The target is an HTH cro/C1-type domain-containing protein from Synergistes jonesii.

Target sequence: MENFGIRLARLRKEKRLRRSDLAEVIGIDTETIARYERGEREPKLSDALTLADMLGVSLDYLAKGDEAQNKGDYFDGKDNICVLTTDIENAVISADTAKESVSVPRALVGKIDVNTPPFSLKITDDSMSSFGVKRGGYLIINPAERVDDFDIILVAYKSKTAIKRFQKMPDGAVRLLSPDGGDIDIPKEYIDDRNVFRIIGKAVLFQYSETIKLDHTF

Starting binder sequence: MRATAEERRERRRALREELERERARLRASGGDPASALEVNRAALAYFLGLVQEPFEEYEEREEKKKKQ

A model of the two together, with the target as the first chain:
């Protein structure tokens, strides 16, 4: 069982730091670090925070080890997660950041890579209704998931983004199926060209709230 | 809206620096939910910026061809 002192020593060694390196930054004696590591003394809160920062871990992880709620990733161990909503349509990325988020079940998102986080697209029209994607809902895109045949994807092609259904063709080409039936065949030589074609991510979940209009009479 | 090559490099650097700063803040906070959301925002901005760079590069090249 790894206690605080053993964990402190392990993390320090992983960063290739000497006890004196930690002591210098904190402004304490090197022997005091050795006492922390032997379990003979506990650091005050401010020193523990500095240690956690120098070691690249959360204070919670430094204190609790594997029992920590979050080792530094937002998504680990949660039943629901907040997924940021972005505005990525006909113009590729604007400088405007997402100001909205949606809470979604973690289990439905699939594999998460913290460097390519899942995000959502707010659906503002009915053009994708044949995909089961309705106006007013949120389509969750996960860049970390594998794309299989007939998956719905967010794709960039010739500087335009779109939601398409993916189909792998026998010759290595790709067919992108539009909701309205306007299919696009992408030759194999374009699939490897980062300036022309990029699958941004797989649509893994559609989530919406039903709204009942109370101002209507039929 | 389309960024020049120099603007793209500065944007990428700024977004990467922001991401590393938010990750350090999250670590210092012990996993505070508000800090975790900001890390996610910074990571998404950096990722989507990387997605866009090749297309901005292509468009800049095509515009230069049209002039001469």
């Amino acid at each position: 069982m790894e206690n605080f002192g053993i964990r402190l020593a392990r993390l320090r060694k992983e960063k290739r730091l000497r006890r004196s390196d930690l002591a210098e930054v904190i402004g304490i004696d090197t022997e005091t670090i050795a006492r922390y590591e032997r379990g003979e003394r506990e650091p005050k809160l401010s020193d523990a925070l500095t240690l956690a920062d120098m070691l690249g871990v959360s204070l919670d992880y430094l204190a609790k080890g594997d029992e920590a709620q979050n080792k530094g990733d937002y998504f680990d161990g949660k039943d629901n997660i907040c997924v940021l909503t972005t505005d990525i349509e006909n113009a590729v990325i604007s400088a405007d950041t997402a100001k909205e988020s949606v809470s979604v079940p973690r289990a439905l998102v699939g594999k998460i890579d913290v460097n390519t986080p899942p995000f959502s697209l707010k659906i503002t029209d009915d053009s994708m209704s044949s995909f089961g994607v309705k106006r007013g809902g949120y389509l969750i895109i996960n860049p970390a998931e594998r794309v299989d045949d007939f998956d719905i994807i967010l794709v960039a092609y010739k500087s335009k983004t779109a939601i398409k259904r993916f189909q792998k063709m026998p010759d290595g080409a790709v067919r992108l199926l539009s909701p309205d039936g306007g299919d696009i065949d992408i030759p194999k030589e374009y699939i490897d060209d980062r300036n022309v074609f990029r699958i941004i991510g797989k649509a893994v979940l559609f989530q919406y709230s039903e709204t009942i209009k109370l101002d209507h009479t039929f | 809206m389309r960024a020049t090559a120099e603007e793209r490099r500065e944007r990428r650097r700024a977004l990467r620096e922001e991401l590393e700063r938010e990750r350090a803040r999250l670590r210092a906070s012990g996993g505070d939910p508000a800090s975790a959301l900001e890390v996610n925002r910074a990571a998404l901005a950096y990722f989507l910026g990387l997605v866009q760079e090749p297309f901005e590069e292509y468009e800049e090249r095509e515009e230069k061809k049209k002039k001469q």

Every structure and outcome described here is computed, and none rests on a binding measurement.

Trial 1 changes the binder's R to H at position 27, in its first helix, and G to Q at position 31, in the loop that follows. Neither old residue keeps steady contact with the target. Against the baseline, the best design so far and here the starting one, predicted binding is much weaker. Q31 only grazes target K71, H27 finds no partner, and the binder shifts, losing its contact with target Y74 and a hydrogen bond to target N195. Glycine can adopt backbone angles that other residues resist, so the loop may depend on it, but the contacts do not settle the cause.

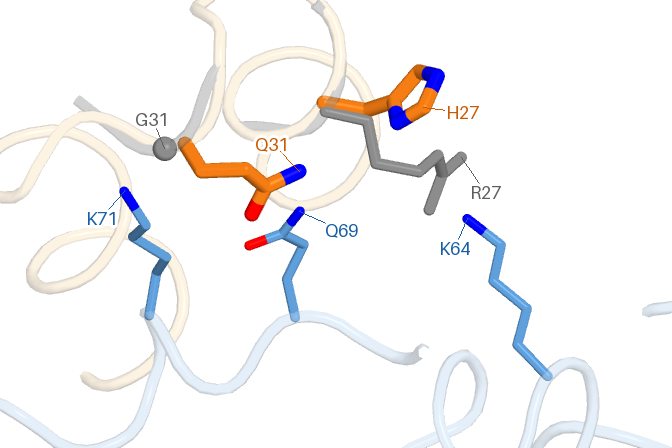
G to Q at position 31 and R to H at position 27 near target K64, Q69 and K71, with the old binder laid onto the new pose, old side chains gray, new ones orange and target residues blue. Only one of the repeated predictions is pictured each time, with dashes for its possible hydrogen bonds; the description keeps to bonds found in a majority of the models.

Trial 2 changes G to Y at position 31, R to Q at position 41 and E to P at position 59. G31 has no steady partner. In the second helix, R41 lies against target L84 and hydrogen-bonds to the backbone of target A98, while E59 hydrogen-bonds to target S159. Owing to these changes, the complex is predicted to weaken greatly, and the binder cannot be placed reliably. Each is suspect: the loop loses glycine, glutamine has less reach than arginine, and proline disrupts helices.

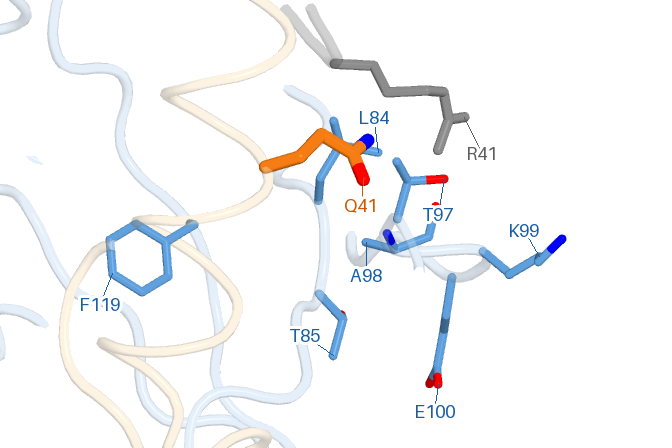
R to Q at position 41 near target L84 and A98, overlaid on the earlier pose.

Trial 3 changes R to T at position 23, A to V at position 43 and Q to D at position 52. R23 hydrogen-bonds to target N115, while A43 and Q52 rest on target P117 and V92. Following these changes, the modelled complex is far less stable, with no dependable binding position. Threonine is probably too short to reach N115, and valine may crowd P117.

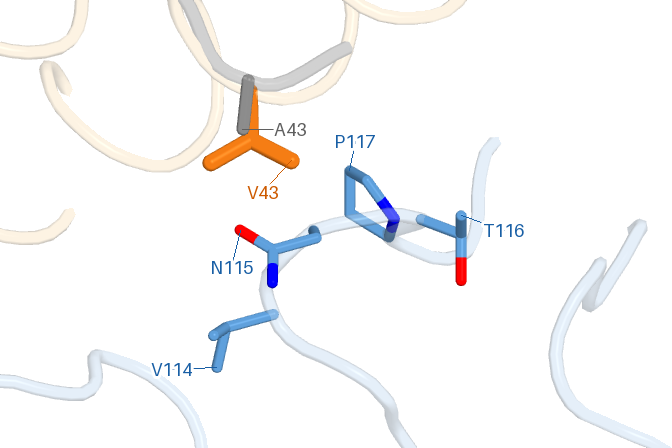
A to V at position 43 near target N115 and P117, overlaid on the earlier pose.

Trial 4 changes F to N at position 47 and E to Q at position 57. F47 sits among target T116, P143 and I200, and E57 forms a salt bridge with target R194. Compared with the baseline, predicted binding is much weaker, and no clear arrangement emerges. A small polar amide seems a poor replacement for a ring in this largely nonpolar site, though the lost charge could also contribute.

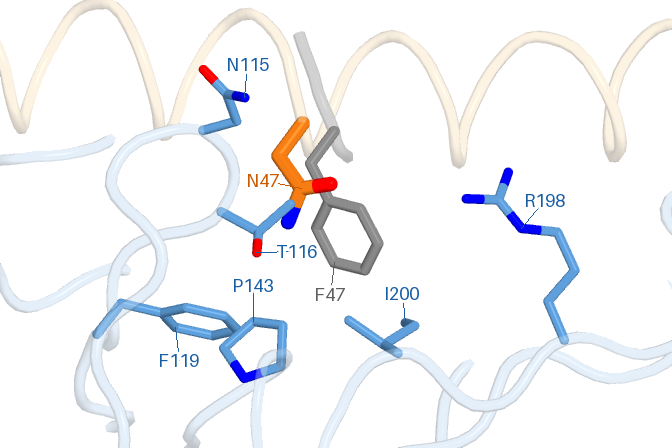
F to N at position 47 among target T116, P143 and I200.

Trial 5 changes L to Q at position 44 and E to R at position 59. L44 contacts target F119, and E59 bonds to target S159. With this pair, the complex is expected to weaken sharply, and its geometry becomes uncertain. Burying glutamine against an aromatic ring would cost it hydrogen bonds to water, and arginine cannot accept a hydrogen bond as glutamate does.

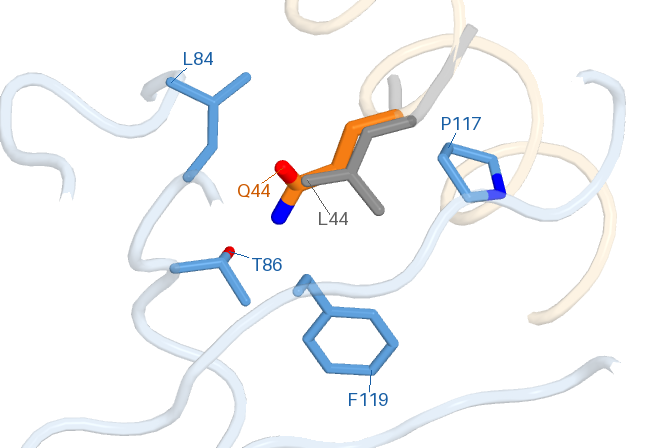
L to Q at position 44 near target L84 and F119, overlaid on the earlier pose.

Trial 6 changes R to M at position 41, V to A at position 51 and P to K at position 54. R41 meets target L84 and A98, V51 touches target R198 and I200, and P54 lies against target R194 and N195. Afterwards, the computed complex is far less stable and has no settled orientation. Plausible costs include a lost hydrogen bond at 41, less nonpolar surface at 51 and a positive charge near target arginines at 54.

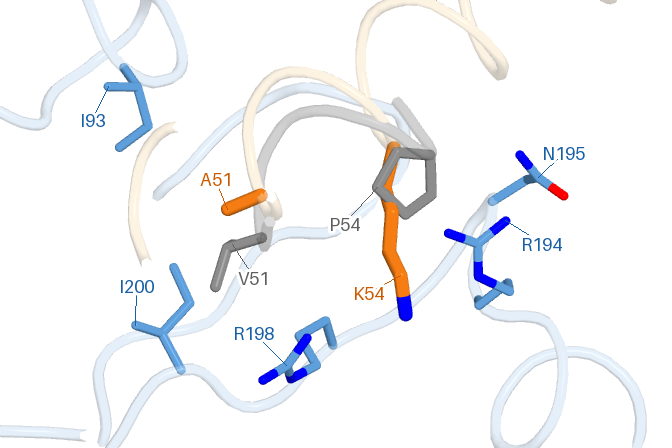
P to K at position 54 and V to A at position 51 near target R194, R198 and I200, overlaid on the earlier pose.

Trial 7 changes A to T at position 36 and N to Y at position 40. A36 rests on target Y74, while N40 only brushes target L84 and P117. Against the baseline, predicted binding is stronger, and both changes are carried forward. T36 keeps the Y74 contact. Y40 reaches target Y74, V83, L84 and P117 and hydrogen-bonds to the backbone of L84 and P118, although binder L37 loses touch with L84. Tyrosine seems well suited here, with a ring to fill the space and a hydroxyl to satisfy backbone groups, but its effect is not separated from that of T36.

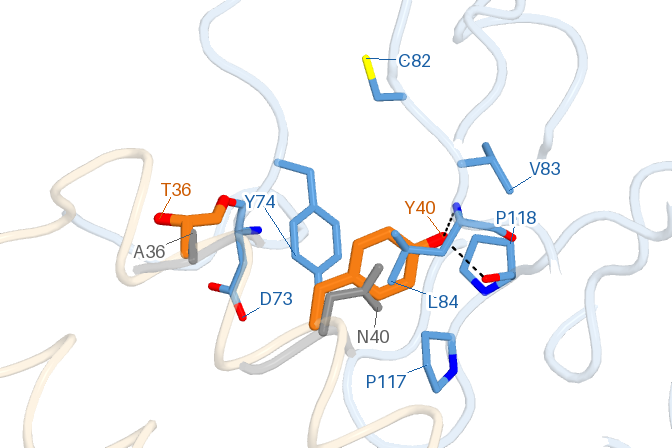
N to Y at position 40 and A to T at position 36 near target Y74, L84, P117 and P118.

Trial 8 changes R to L at position 27, A to Y at position 28 and A to I at position 43. In the new baseline, R27 hydrogen-bonds to target S58 and lies against target Y61. A28 skims target G56 to S58, and A43 skims target V114 and P117. Owing to these changes, the complex is predicted to weaken greatly. The binder moves, with L27 on target L59, I43 on target N115 and P117, and Y28 without a steady partner. As with valine earlier, a branched side chain at 43 may push the helix out of place.

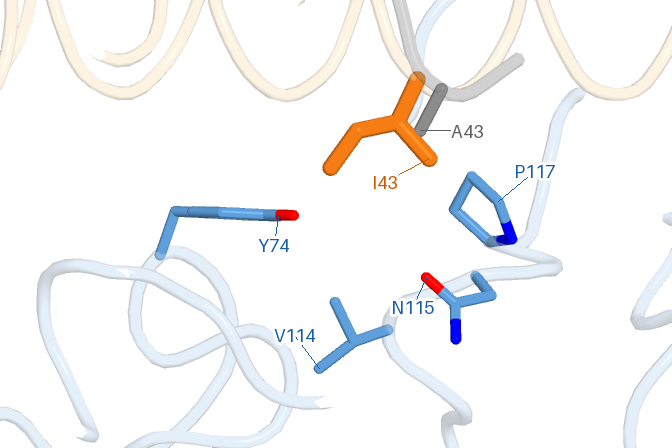
A to I at position 43 beside target V114, N115 and P117.

Trial 9 changes R to E at position 27, Y to Q at position 40 and F to E at position 55. R27 meets target S58 and Y61, Y40 fills the site by target L84, and F55 spreads across target A156, S159 and N195 to R198. Following these changes, the modelled complex is far less stable. The binder shifts: E27 has no steady contact, Q40 bonds to the backbone of target C82, and E55 forms a salt bridge with target R194. These polar links apparently cannot replace the packing of the aromatic rings.

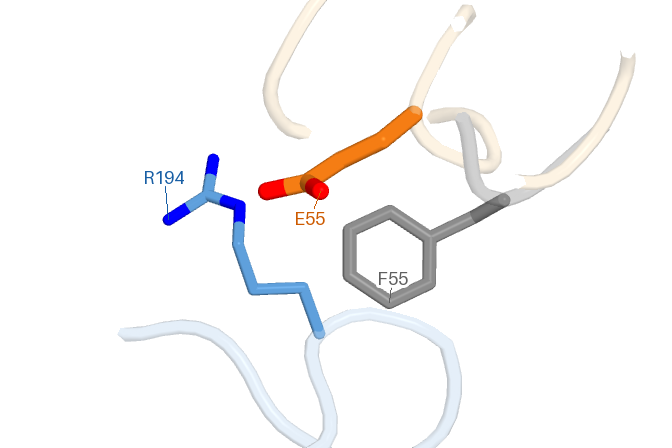
F to E at position 55 beside target R194, with the old binder laid onto the new pose.

Trial 10 changes A to W at position 28 and F to I at position 47. A28 is only just in reach of target G56 to S58, and F47 sits among target T116, P143 and I200. Relative to the baseline, predicted binding is much weaker, with no reliable placement. Isoleucine is nonpolar but lacks the ring's length and flat face, so shape may matter at 47. Tryptophan could also be too bulky at 28.

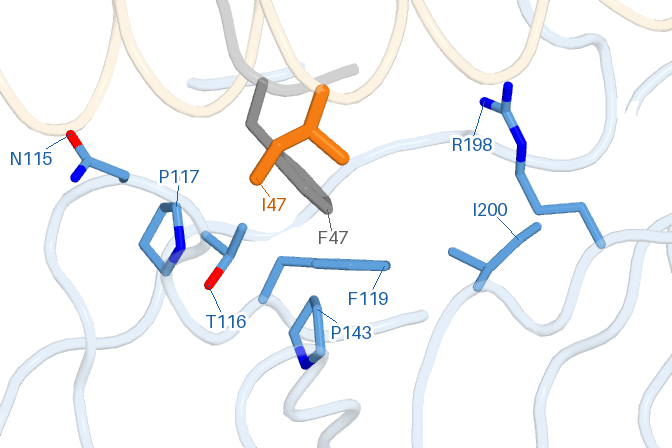
F to I at position 47 among target T116, P143 and I200.

Trial 11 changes T to A at position 36, Y to F at position 40 and K to R at position 66. T36 touches target Y74, Y40 bonds to the backbone of target L84 and P118, and K66 has no steady partner. With these changes, the complex is expected to weaken sharply, and its arrangement is unresolved. The starting design has a defined fit with A36, so suspicion falls mainly on the missing hydroxyl at 40: phenylalanine could cover those backbone groups without bonding to them.

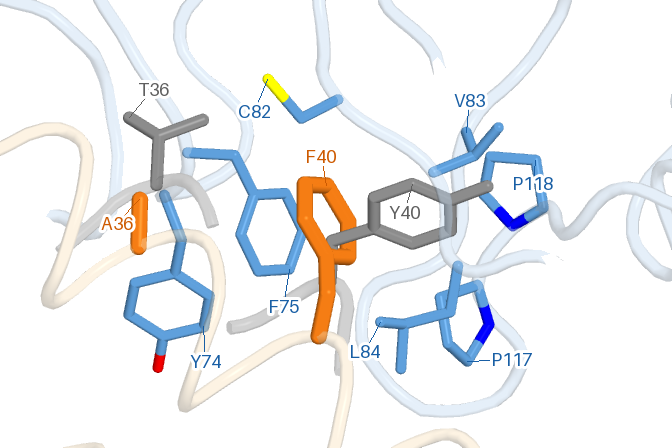
Y to F at position 40 and T to A at position 36 near target Y74, L84 and P118.

Trial 12 changes R to I at position 23 and E to K at position 57. In this baseline, R23 hydrogen-bonds to target N115 and E57 to target N195. Following these changes, the computed complex is far less stable, and the binder finds no convincing position. Like threonine, isoleucine probably cannot preserve the link to N115, though the charge reversal at 57 clouds that reading.

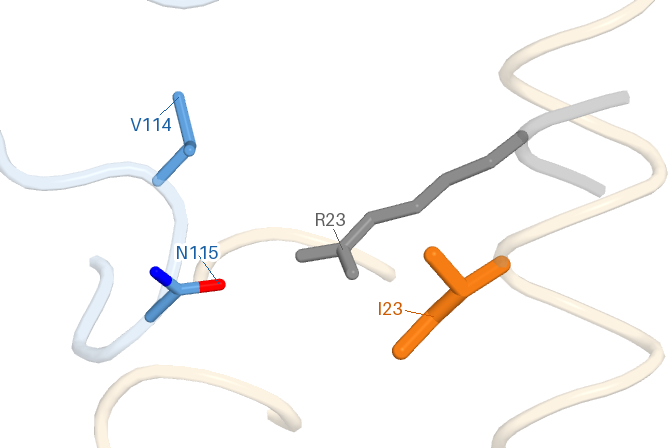
R to I at position 23 near target V114 and N115, overlaid on the earlier pose.

Trial 13 changes V to E at position 51 and F to L at position 55. V51 contacts target I200, and F55 covers the patch around target A156 and S159. Against the baseline, predicted binding is much weaker. E51 forms salt bridges with target R194 and R198, but L55 retains only A156 and S159, and the shifted binder loses hydrogen bonds to target N195. Again, new charge pairs seem poor compensation for lost nonpolar packing.

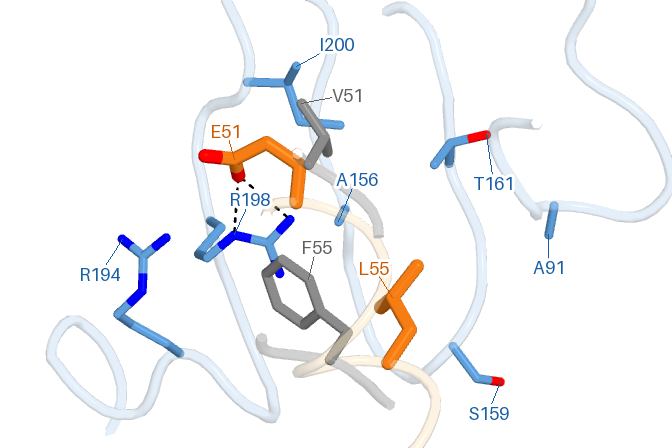
F to L at position 55 and V to E at position 51 near target A156, R194, R198 and I200.

Trial 14 changes R to E at position 27, L to V at position 44 and F to I at position 47. R27 meets target S58 and Y61, L44 touches target L84, P117 and F119, and F47 touches target T116, P143 and I200. Owing to these changes, the complex is predicted to weaken greatly, leaving no trustworthy fit. Shortening side chains on neighbouring helical turns probably leaves gaps in the middle of the interface.

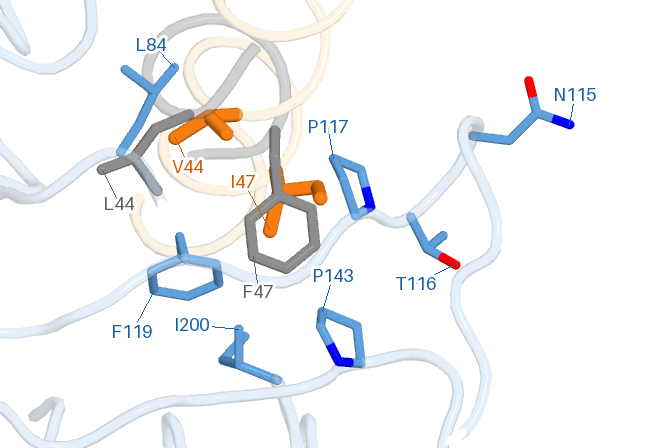
F to I at position 47 and L to V at position 44 near target F119, P143 and I200.

Trial 15 changes R to V at position 27, P to N at position 54 and E to R at position 57. R27 meets target S58 and Y61, P54 lies against target R194 and N195, and E57 bonds to N195. Following these changes, the modelled complex is more stable, and all three join the baseline. N54 hydrogen-bonds to target N195 and R198, R57 rests on N195, and binder R61 gains a salt bridge with target D193. Replacing proline may relax the helix while adding a polar partner, though no change is tested alone. V27 has no steady contact, so the R27 contacts appear dispensable. The acceptance of R57 also points toward position 23 as the difficulty in trial 12.

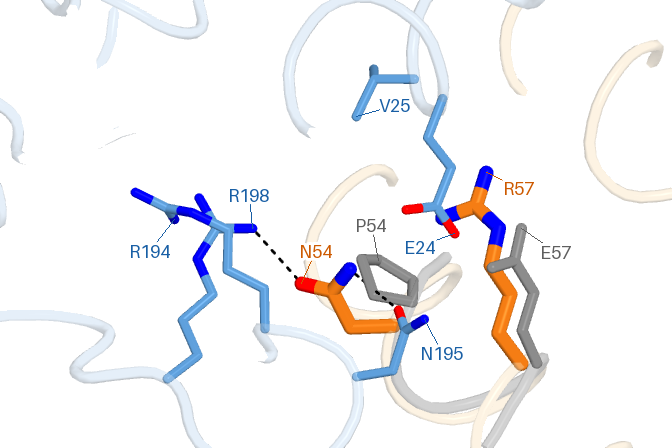
P to N at position 54 and E to R at position 57 near target R194, N195 and R198, with the old binder laid onto the new pose.

Trial 16 changes L to K at position 26 and F to Y at position 55. L26 grazes target G72, and F55 now lies on target A156, S159 and T161. Compared with the baseline, predicted binding is weaker. Y55 keeps A156 and S159 and hydrogen-bonds to T161, while K26 has no steady partner and binder T36 loses contact with G72. The hydroxyl may cost more to bury than its bond repays, or the loss may come from position 26.

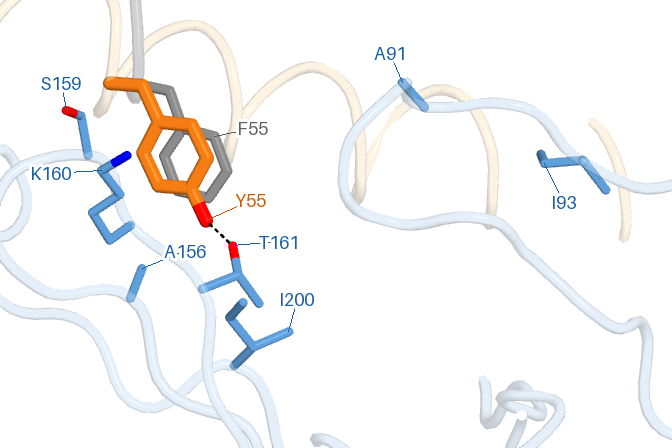
F to Y at position 55 near target A156, S159 and T161.

Trial 17 changes F to Q at position 47 and Y to Q at position 58. F47 occupies its site by target P143 and I200, and Y58 spans target K158, S159, N195 and V196. With this pair, the complex is expected to weaken sharply. Q47 keeps only target T116, Q58 keeps only K158 and S159, and binder N54 loses its bond to N195. Flexible amides apparently cover these surfaces less well than rings.

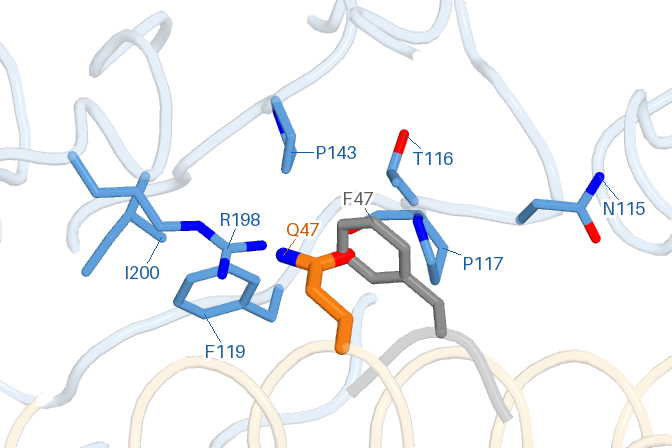
F to Q at position 47 near target T116, P143 and I200.

Trial 18 changes Y to V at position 40, Y to F at position 46 and Y to W at position 58. Y40 contacts target Y74, F75, L84 and P117 and bonds to the nearby backbone. Y46 has no steady partner, and Y58 lies between target K158 and V196. Following these changes, the computed complex is far less stable, with no credible placement. Valine offers neither the reach nor the hydroxyl of Y40, a likely cost, and tryptophan may also fit poorly at 58.

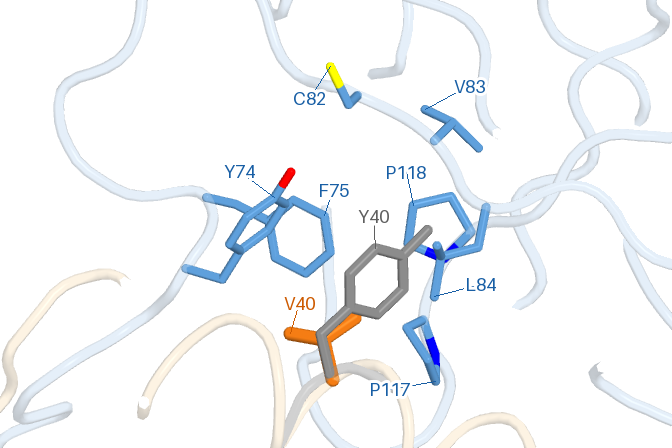
Y to V at position 40 near target Y74, L84 and P118, overlaid on the earlier pose.

The best design overall is that of trial 15, which carries V27, T36, Y40, N54 and R57. It is predicted to bind far better than the starting design, with a confidently modelled interface.

Final binder sequence: MRATAEERRERRRALREELERERARLVASGGDPASTLEVYRAALAYFLGLVQENFERYEEREEKKKKQ

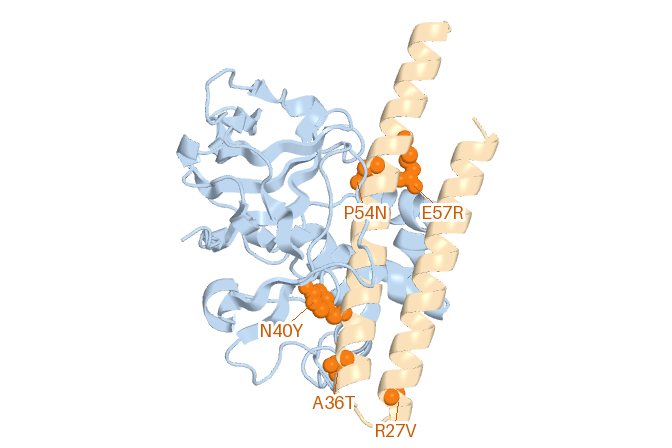
The whole final complex, with the target pale blue, the binder pale orange and side chains that differ from the start as orange spheres.

The predictions favor a binder that presents a mostly nonpolar face along its second helix, though every trial combines changes, so preferences at single positions are inferences. Position 40 appears to need tyrosine, with its ring against target Y74, L84 and P117 and its hydroxyl reaching the backbone. In the middle, the favored set is leucine at 44 and the untested 48 by target F119, phenylalanine at 47 by target P143 and I200, and valine at 51. Further along, phenylalanine at 55 and tyrosine at 58 cover the surface around target A156, S159 and V196.

At the edges, the predictions favor long or polar side chains: binder R23 toward target N115, N54 toward target N195 and R198, E59 toward target S159 and R61 toward target D193. They argue against shrinking the central side chains, trading their packing for salt bridges, adding bulk at 28 or 43, and replacing the loop glycine at 31.